Client: The target is a MarR family DNA-binding transcriptional regulator from Alphaproteobacteria: MKTGLRRRQKGERATSMMDNALRDSPPPDATGFDPHDWPFFWMTQAVGRYLQRLETALKRVELDVSRWRVLMCLKDGQATSVSEIAELAIVKLPTMTKIVQRMQADGLVTCEARASDGRVTEVSLTERGLAARQEAWTIANKLYVQAFRTIAADDKQRLNRLMESIFNNLSEW

The starting antibody Fv, numbered sequentially along each chain: VH: QVQLKQSGPGLVQPSQSLSITCTVSGFSLADSSIHWVRQSPGKGLEWLGVIWLDGDTDYNTPFTSRLSINKDNSKSQVFFKMNSLQSNDTAIYYCARYAGRYGLPLKYWGQGTLVTVSA VL: DILLTQSPVILSVSPGERVSFSCRASQSIIILLHWYQQRTNGSPRLLIKYAKELVDGIPSRFSGSGSGTDFTLSINSVESEDIADYYCQQSIDIPFTFGAGTKLELK

In silico complex, binder last:
């Protein structure tokens, strides 16, 4: 017979499905694990549903998520290198190069070699690119408004801070 | 050639329903969105709603309770139905297709259906 | 809803004159403003998209300018077939909205 000391989470005080403050540590083992108690479950489900709906909405303006990400990374009146866009969009450089070339063919961006280093390709929005970004944002913003319709501004700011903290904690993994 | 042809009754009794069919050719409804606009002396040009390429719809707020837009991609037909017509619904009703890539401007219009709601 | 205010209500000009139509938006719509011509008994005809882009098949005497809230349609030499009503329309947000129109007539 072997019984070791186990760190226990605080037990539930008054039963409440809405009161996550009763749990200050993860469960000690997988017995009785409920995916709905795991924050990563809801992060995955929410992001997954968001991306599915965003893809559908973007088709209405003849865009996709890849082009949307490029448009959102570019600054009005400034050039941004293809490698910087690839980092921001978390996309491999060869893939981003193809996306940008197609967007130039569609008239959404212009690409020029950097004067100081011809190996660097710089990307700038055209006026049509700016208009396309705005049309896509207007449609996609309806999705944002629906997703956060019951969530106060302070809670959204707290969500951003929590997500950033989780992101930074994982950089040491 | 892109064409939109409209059919449906021109005279409607008060509180009855209006049904208009927009039959399209020269493009696929699976790849395009169809918008509905009416024109009346009182309110001019008024956007009523859209059926998107994916079949989802959006309606102008005053019409959400009485407007229904559906389509059959295989028949190249869009169906406009509006319930509970009143005399101020007398107007010319158009179906229209957006123009060009990345744009929502309405380039291709049906011939219009004059709808008169009798007193 | 975004209000588009067109002015004037009526333009009366002589053939060959330059004419301009004004459209003002109640908030910025960037360049998401489009111009239509409607002749008597006709459907609206798209002339200009994205404030300044001439649509294929539209005569080059038509031009558009502006951004933000103030937009102008111009005809540099009016012809008799230009007798029509002219409308602006925004596409930045649904519901799409139209201006009340400007009637062009010849003296």
């Amino acid at each position: 017979m072997k019984t070791g000391l186990r760190r226990r989470q605080k037990g539930e005080r008054a039963t409440s499905m809405m009161d996550n403050a009763l749990r200050d540590s993860p469960p000690p083992d997988a017995t009785g694990f409920d995916p709905h108690d795991w924050p990563f479950f809801w992060m995955t489900q929410a992001v997954g549903r968001y991306l599915q709906r965003l893809e559908t909405a973007l088709k209405r303006v003849e865009l996709d998520v890849s082009r949307w990400r490029v448009l959102m990374c570019l600054k009005d009146g400034q050039a941004t290198s293809v490698s910087e866009i690839a980092e921001l969009a978390i996309v491999k450089l060869p893939t981003m190069t193809k996306i940008v070339q197609r967007m130039q063919a569609d008239g959404l961006v212009t690409c020029e070699a950097r004067a100081s280093d011809g190996r660097v390709t710089e990307v700038s929005l055209t006026e049509r690119g700016l208009a396309a970004r705005q049309e896509a944002w207007t449609i996609a913003n309806k999705l944002y408004v629906q997703a956060f319709r019951t969530i106060a501004a302070d809670d959204k700011q707290r969500l951003n801070r929590l997500m950033e903290s989780i992101f930074n904690n994982l950089s040491e993994w | 050639q892109v064409q939109l042809k409209q059919s449906g009754p021109g005279l409607v009794q008060p509180s009855q329903s209006l049904s208009i069919t927009c039959t399209v050719s020269g493009f696929s409804l699976a790849d395009s969105s169809i918008h509905w606009v009416r024109q009346s002396p009182g309110k001019g040009l008024e956007w009523l709603g859209v059926i998107w390429l994916d079949g989802d719809t959006d309606y102008n707020t005053p019409f959400t309770s009485r407007l229904s837009i559906n389509k059959d991609n295989s028949k190249s037909q869009v169906f406009f139905k509006m319930n509970s017509l009143q005399s101020n619904d007398t107007a010319i009703y158009y179906c229209a297709r957006y123009a060009g890539r990345y744009g929502l401007p309405l380039k291709y219009w049906g011939q219009g259906t004059l709808v008169t709601v009798s007193a | 809803d975004i209000l588009l205010t067109q002015s004037p209500v009526i333009l009366s000009v002589s053939p060959g004159e330059r004419v301009s139509f004004s459209c003002r938006a109640s908030q910025s719509i960037i360049i998401l403003l489009h111009w239509y011509q409607q002749r008597t008994n006709g459907s609206p005809r798209l002339l200009i998209k994205y404030a300044k882009e001439l649509v294929d098949g539209i005569p080059s005497r038509f031009s558009g300018s502006g951004s933000g809230t103030d937009f102008t349609l111009s005809i540099n030499s009016v012809e008799s077939e230009d007798i029509a009503d002219y409308y602006c329309q925004q596409s930045i947000d649904i519901p799409f909205t139209f201006g009340a129109g400007t009637k062009l007539e010849l003296k």

Consultant: All structures and binding effects here are computational predictions, not experimental measurements.

Client: Does proline in place of heavy Leu53 make a stronger binder than the starting design?

Consultant: No, the prediction is about equivalent, so the start remains our reference. In CDR-H2, leucine rests against the target's Lys59 and Arg60, while proline only grazes Arg60. With small contact shifts elsewhere, that packing seems dispensable.

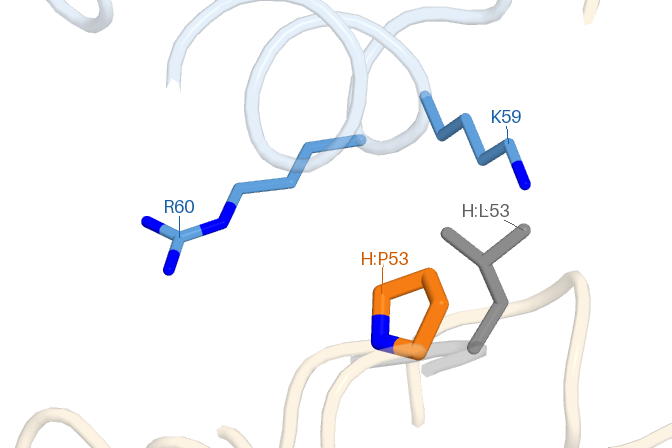
Proline in place of heavy Leu53 near target Lys59 and Arg60, with the old side chain gray, the new one orange and the target blue. The close-ups each come from a single predicted structure, whose polar contacts are dashed; the text follows the consensus of the predictions, so the two can differ.

Client: Is the binder better with aspartate in place of heavy Trp52, arginine in place of heavy Gly103 and lysine in place of heavy Leu104?

Consultant: No, it is predicted to be far poorer. Trp52 lies against the target's Arg60, and the two CDR-H3 residues brush its Glu135. The new charges look complementary, yet no reliable pose emerges, and I cannot single out one replacement.

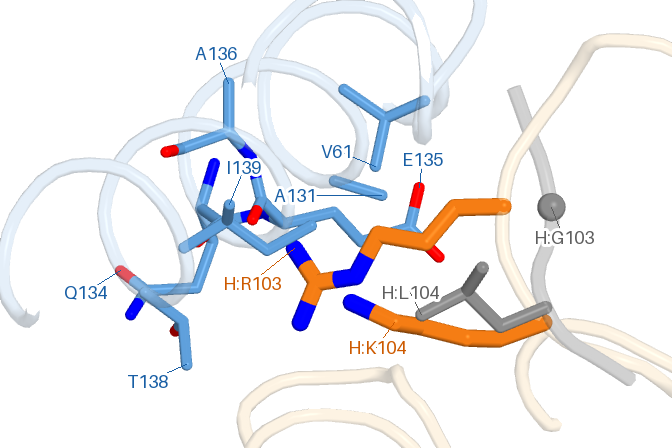
Heavy Arg103 and Lys104, laid onto the reference pose near target Val61, Glu135 and Ile139.

Client: Say we put phenylalanine in place of light Leu32. Gain, loss or no real change?

Consultant: A large predicted loss. This CDR-L1 leucine sits against the target's helical Gln134 and Glu135. The variant cannot be placed with confidence, which suggests too little room for a rigid ring.

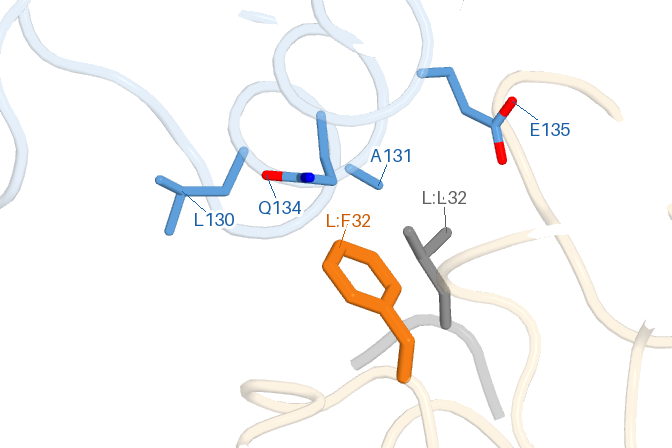
Phenylalanine in place of light Leu32, beside target Gln134 and Glu135.

Client: Is binding predicted to strengthen with glutamine in place of heavy Trp52 and arginine in place of heavy Tyr102?

Consultant: No, it appears much weaker. In CDR-H3, Tyr102 nestles among the target's Glu62, Leu63, Asp106 and Leu108, hydrogen bonding to Asp106. Arginine may suit that partly hydrophobic patch poorly, but tryptophan's packing goes too, and no dependable pose separates the effects.

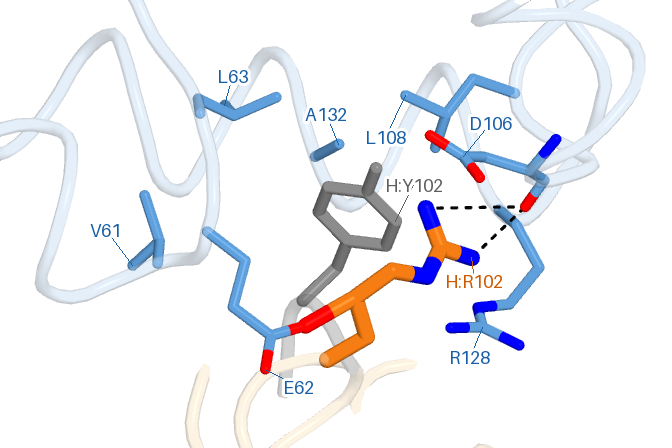
Arginine in place of heavy Tyr102, among target Glu62, Leu63, Asp106 and Leu108.

Client: Judge tryptophan in place of light Ile31: does binding drop?

Consultant: Yes, predicted binding drops sharply. This CDR-L1 isoleucine meets the target's Glu127 and Ala131. The variant has no convincing pose, perhaps because the indole is too bulky to lie so close to the helix.

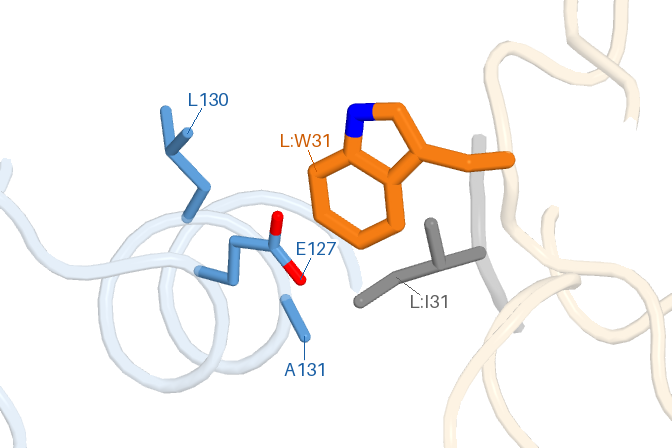
Tryptophan in place of light Ile31, near target Glu127 and Ala131.

Client: With valine in place of light Ile29 and serine in place of light Ile92, is binding preserved, improved or reduced?

Consultant: Improved, by prediction, and this becomes the reference. Neither residue at position 29 makes steady target contact. In CDR-L3, position 92 trades packing on the target's Gln134 for a backbone hydrogen bond to it, keeping the one to Thr138. Light Ile94 now leans on Thr138, although heavy Tyr98 loses its hydrogen bond to target Glu62. A smaller side chain may let the loop settle closer, but neither replacement is tested alone.

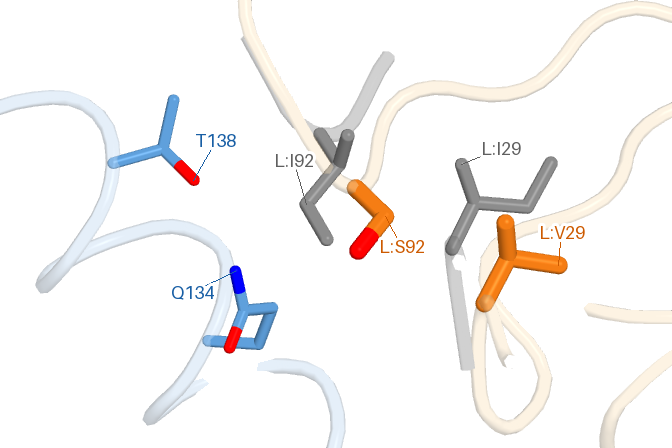
Light Ser92 and Val29 in place of isoleucines, with target Gln134 and Thr138.

Client: Do glutamine in place of heavy Asp58 and lysine in place of heavy Leu104 give a stronger binder than the new reference?

Consultant: No, a far weaker one is predicted. Asp58, in CDR-H2, forms a salt bridge with the target's Lys142 that neutral glutamine cannot. Lysine also brings positive charge near target Arg60. Either could matter, as the pose is uncertain.

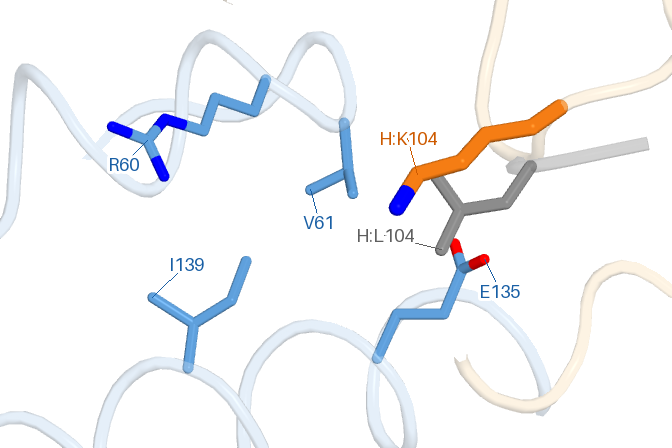
Lysine in place of heavy Leu104, near target Arg60, Val61, Glu135 and Ile139.

Client: Is the binder better with asparagine in place of heavy Asp56, histidine in place of heavy Gly103 and glycine in place of light Ser91?

Consultant: No, it is modelled as much poorer. Position 56 loses salt bridges to the target's Arg60 and Lys142. Histidine gains packing on target Val61 and Glu135, but neighboring heavy Tyr102 loses Glu62, Leu63 and its hydrogen bond to Asp106, suggesting a displaced loop. Light position 91 merely skims Glu135 either way.

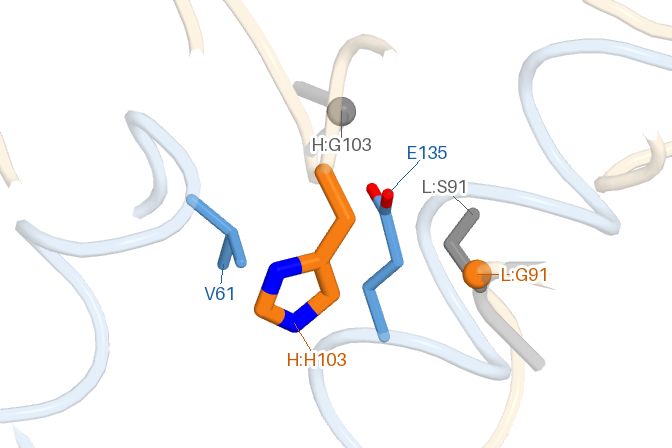
Heavy His103 and light Gly91 in place of glycine and serine, with target Val61 and Glu135.

Client: Say we put glycine in place of heavy Asp56, phenylalanine in place of light Ser91 and threonine in place of light Asp93. Gain, loss or no change?

Consultant: A large computed loss. The same two salt bridges disappear, phenylalanine finds no steady contact, and threonine only brushes the target's Gln134 and Thr138. Removing Asp56 is the common suspect in these two rounds, though both also alter Ser91.

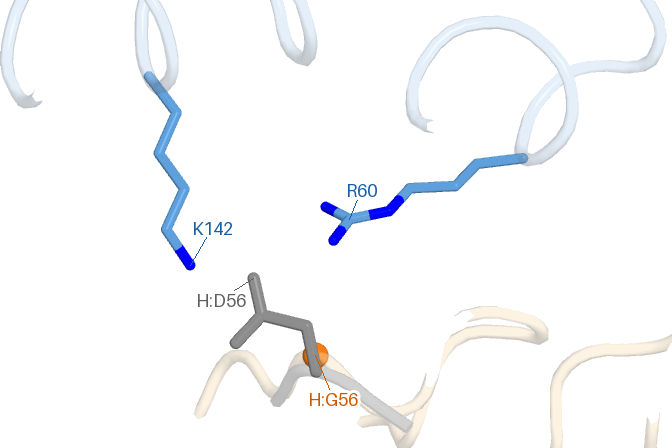
Glycine in place of heavy Asp56, near target Arg60 and Lys142.

Client: Is stronger binding predicted with aspartate in place of heavy Gly100, glutamate in place of heavy Gly103 and phenylalanine in place of light Ile31?

Consultant: No, it appears far weaker. The glycines lie near the target's Glu62 and Glu135, so acids could be repelled, and position 31 again receives a ring. Without a trustworthy pose, both explanations remain inferences.

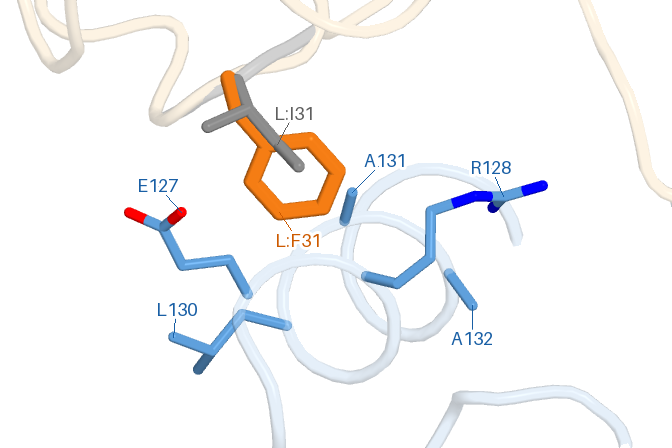
Phenylalanine in place of light Ile31, laid onto the reference pose near target Glu127 and Ala131.

Client: Judge phenylalanine in place of heavy Tyr102 with tryptophan in place of light Ile31: does binding drop?

Consultant: Yes, steeply in the prediction. Phenylalanine lacks the hydroxyl for hydrogen bonding to the target's Asp106, and no credible pose appears. But this tryptophan already does comparable harm alone, so we learn little about the hydroxyl.

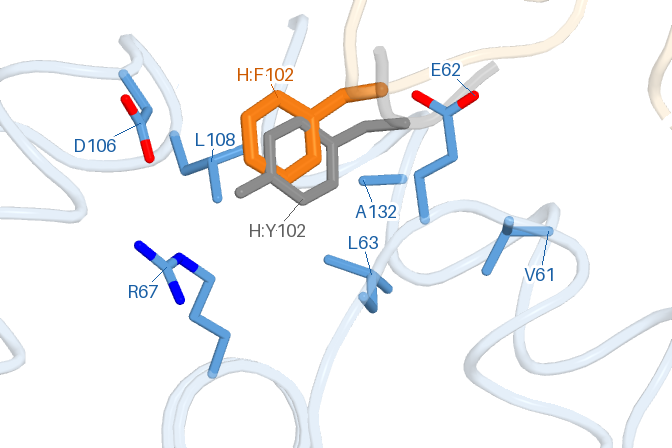
Phenylalanine in place of heavy Tyr102, among target Glu62, Leu63, Asp106 and Leu108.

Client: Does asparagine in place of heavy Ser33 preserve, improve or reduce binding?

Consultant: It improves predicted binding and joins the reference. This CDR-H1 serine makes no steady contact, whereas the longer amide hydrogen bonds to the backbone of the target's Arg60. As the only replacement, it earns the credit, probably through that bond.

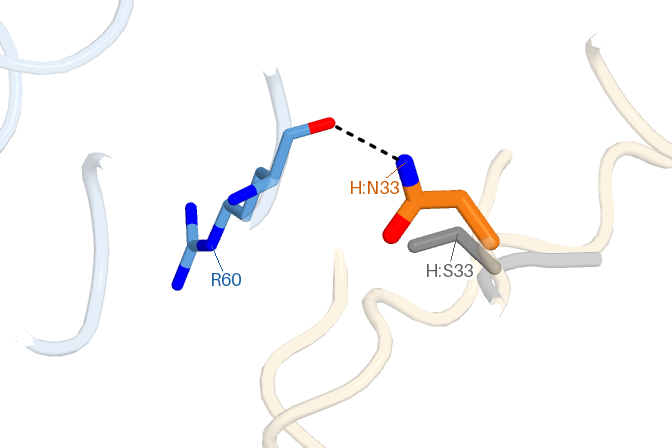
Asparagine in place of heavy Ser33, beside target Arg60.

Client: Do leucine in place of heavy Tyr102, serine in place of light Leu32 and tyrosine in place of light Asp93 make a stronger binder?

Consultant: Yes, it is predicted stronger and becomes the reference. Leu102 gives up the hydrogen bond to the target's Asp106 but packs against Glu62, Leu63 and Asp106, with backbone hydrogen bonds to Glu62 and Arg128. Ser32 hydrogen bonds to target Glu135, fitting the idea that this spot prefers something small, and Tyr93 rests on Gln134. Heavy Trp52 and Leu104 now reach target Ile139, while light Lys52 loses its salt bridge to Glu127. The gain belongs to the three together.

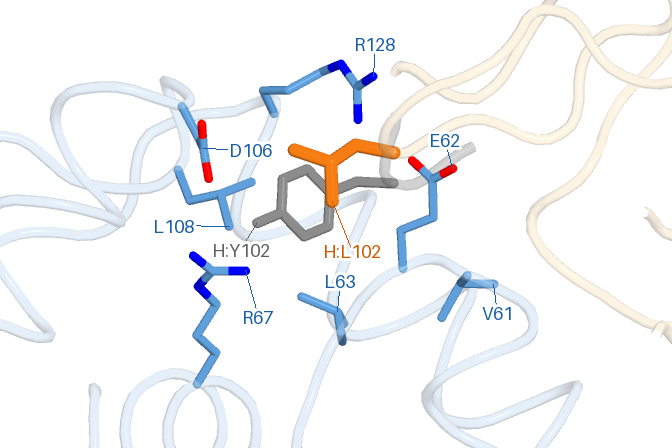
Leucine in place of heavy Tyr102, with target Glu62, Leu63, Asp106 and Arg128.

Client: Is the binder better with glutamate in place of heavy Asp54?

Consultant: No, they are predicted to be on par, so the reference stays. Both acids in CDR-H2 touch the target's Thr56 and form a salt bridge with Arg60, so the extra length seems immaterial.

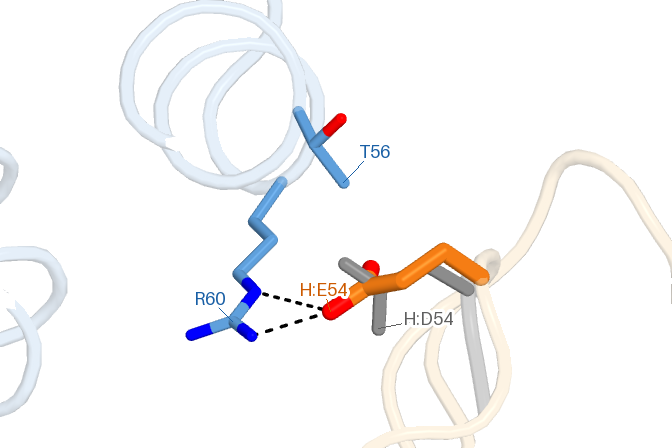
Glutamate in place of heavy Asp54, beside target Thr56 and Arg60.

Client: Which design is best overall?

Consultant: The one carrying heavy Asn33 and Leu102 with light Val29, Ser32, Ser92 and Tyr93. It is predicted to bind far better than the start, with a confidently modelled interface: VH: QVQLKQSGPGLVQPSQSLSITCTVSGFSLADSNIHWVRQSPGKGLEWLGVIWLDGDTDYNTPFTSRLSINKDNSKSQVFFKMNSLQSNDTAIYYCARYAGRLGLPLKYWGQGTLVTVSA VL: DILLTQSPVILSVSPGERVSFSCRASQSVIISLHWYQQRTNGSPRLLIKYAKELVDGIPSRFSGSGSGTDFTLSINSVESEDIADYYCQQSSYIPFTFGAGTKLELK

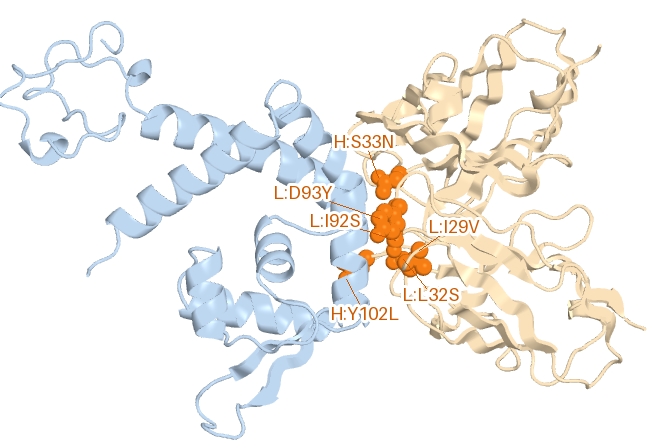
The final complex, target pale blue and binder pale orange, with side chains that differ from the start as orange spheres.

Client: What does this target want from a binder?

Consultant: The predictions favor acids at heavy 54, 56 and 58 facing the target's Arg60 and Lys142, with Asn33 reaching Arg60's backbone. They favor hydrophobic packing from heavy Trp52 and Leu104 around target Ile139, and from heavy Leu102 at Glu62 and Leu63. Heavy Arg101 and light Glu53 pair with target Asp106 and Arg128. Along the target's helix from Glu127 to Thr138, they favor aliphatic residues at light 30 and 31, small polar ones at 32 and 92, and tyrosines at 50 and 93.

They argue most directly against bulky rings at light 31 and 32. Removing heavy Trp52, Asp56 or Asp58, enlarging heavy Gly103 or putting lysine at heavy 104 also looks unfavorable, though that evidence comes only from combined replacements.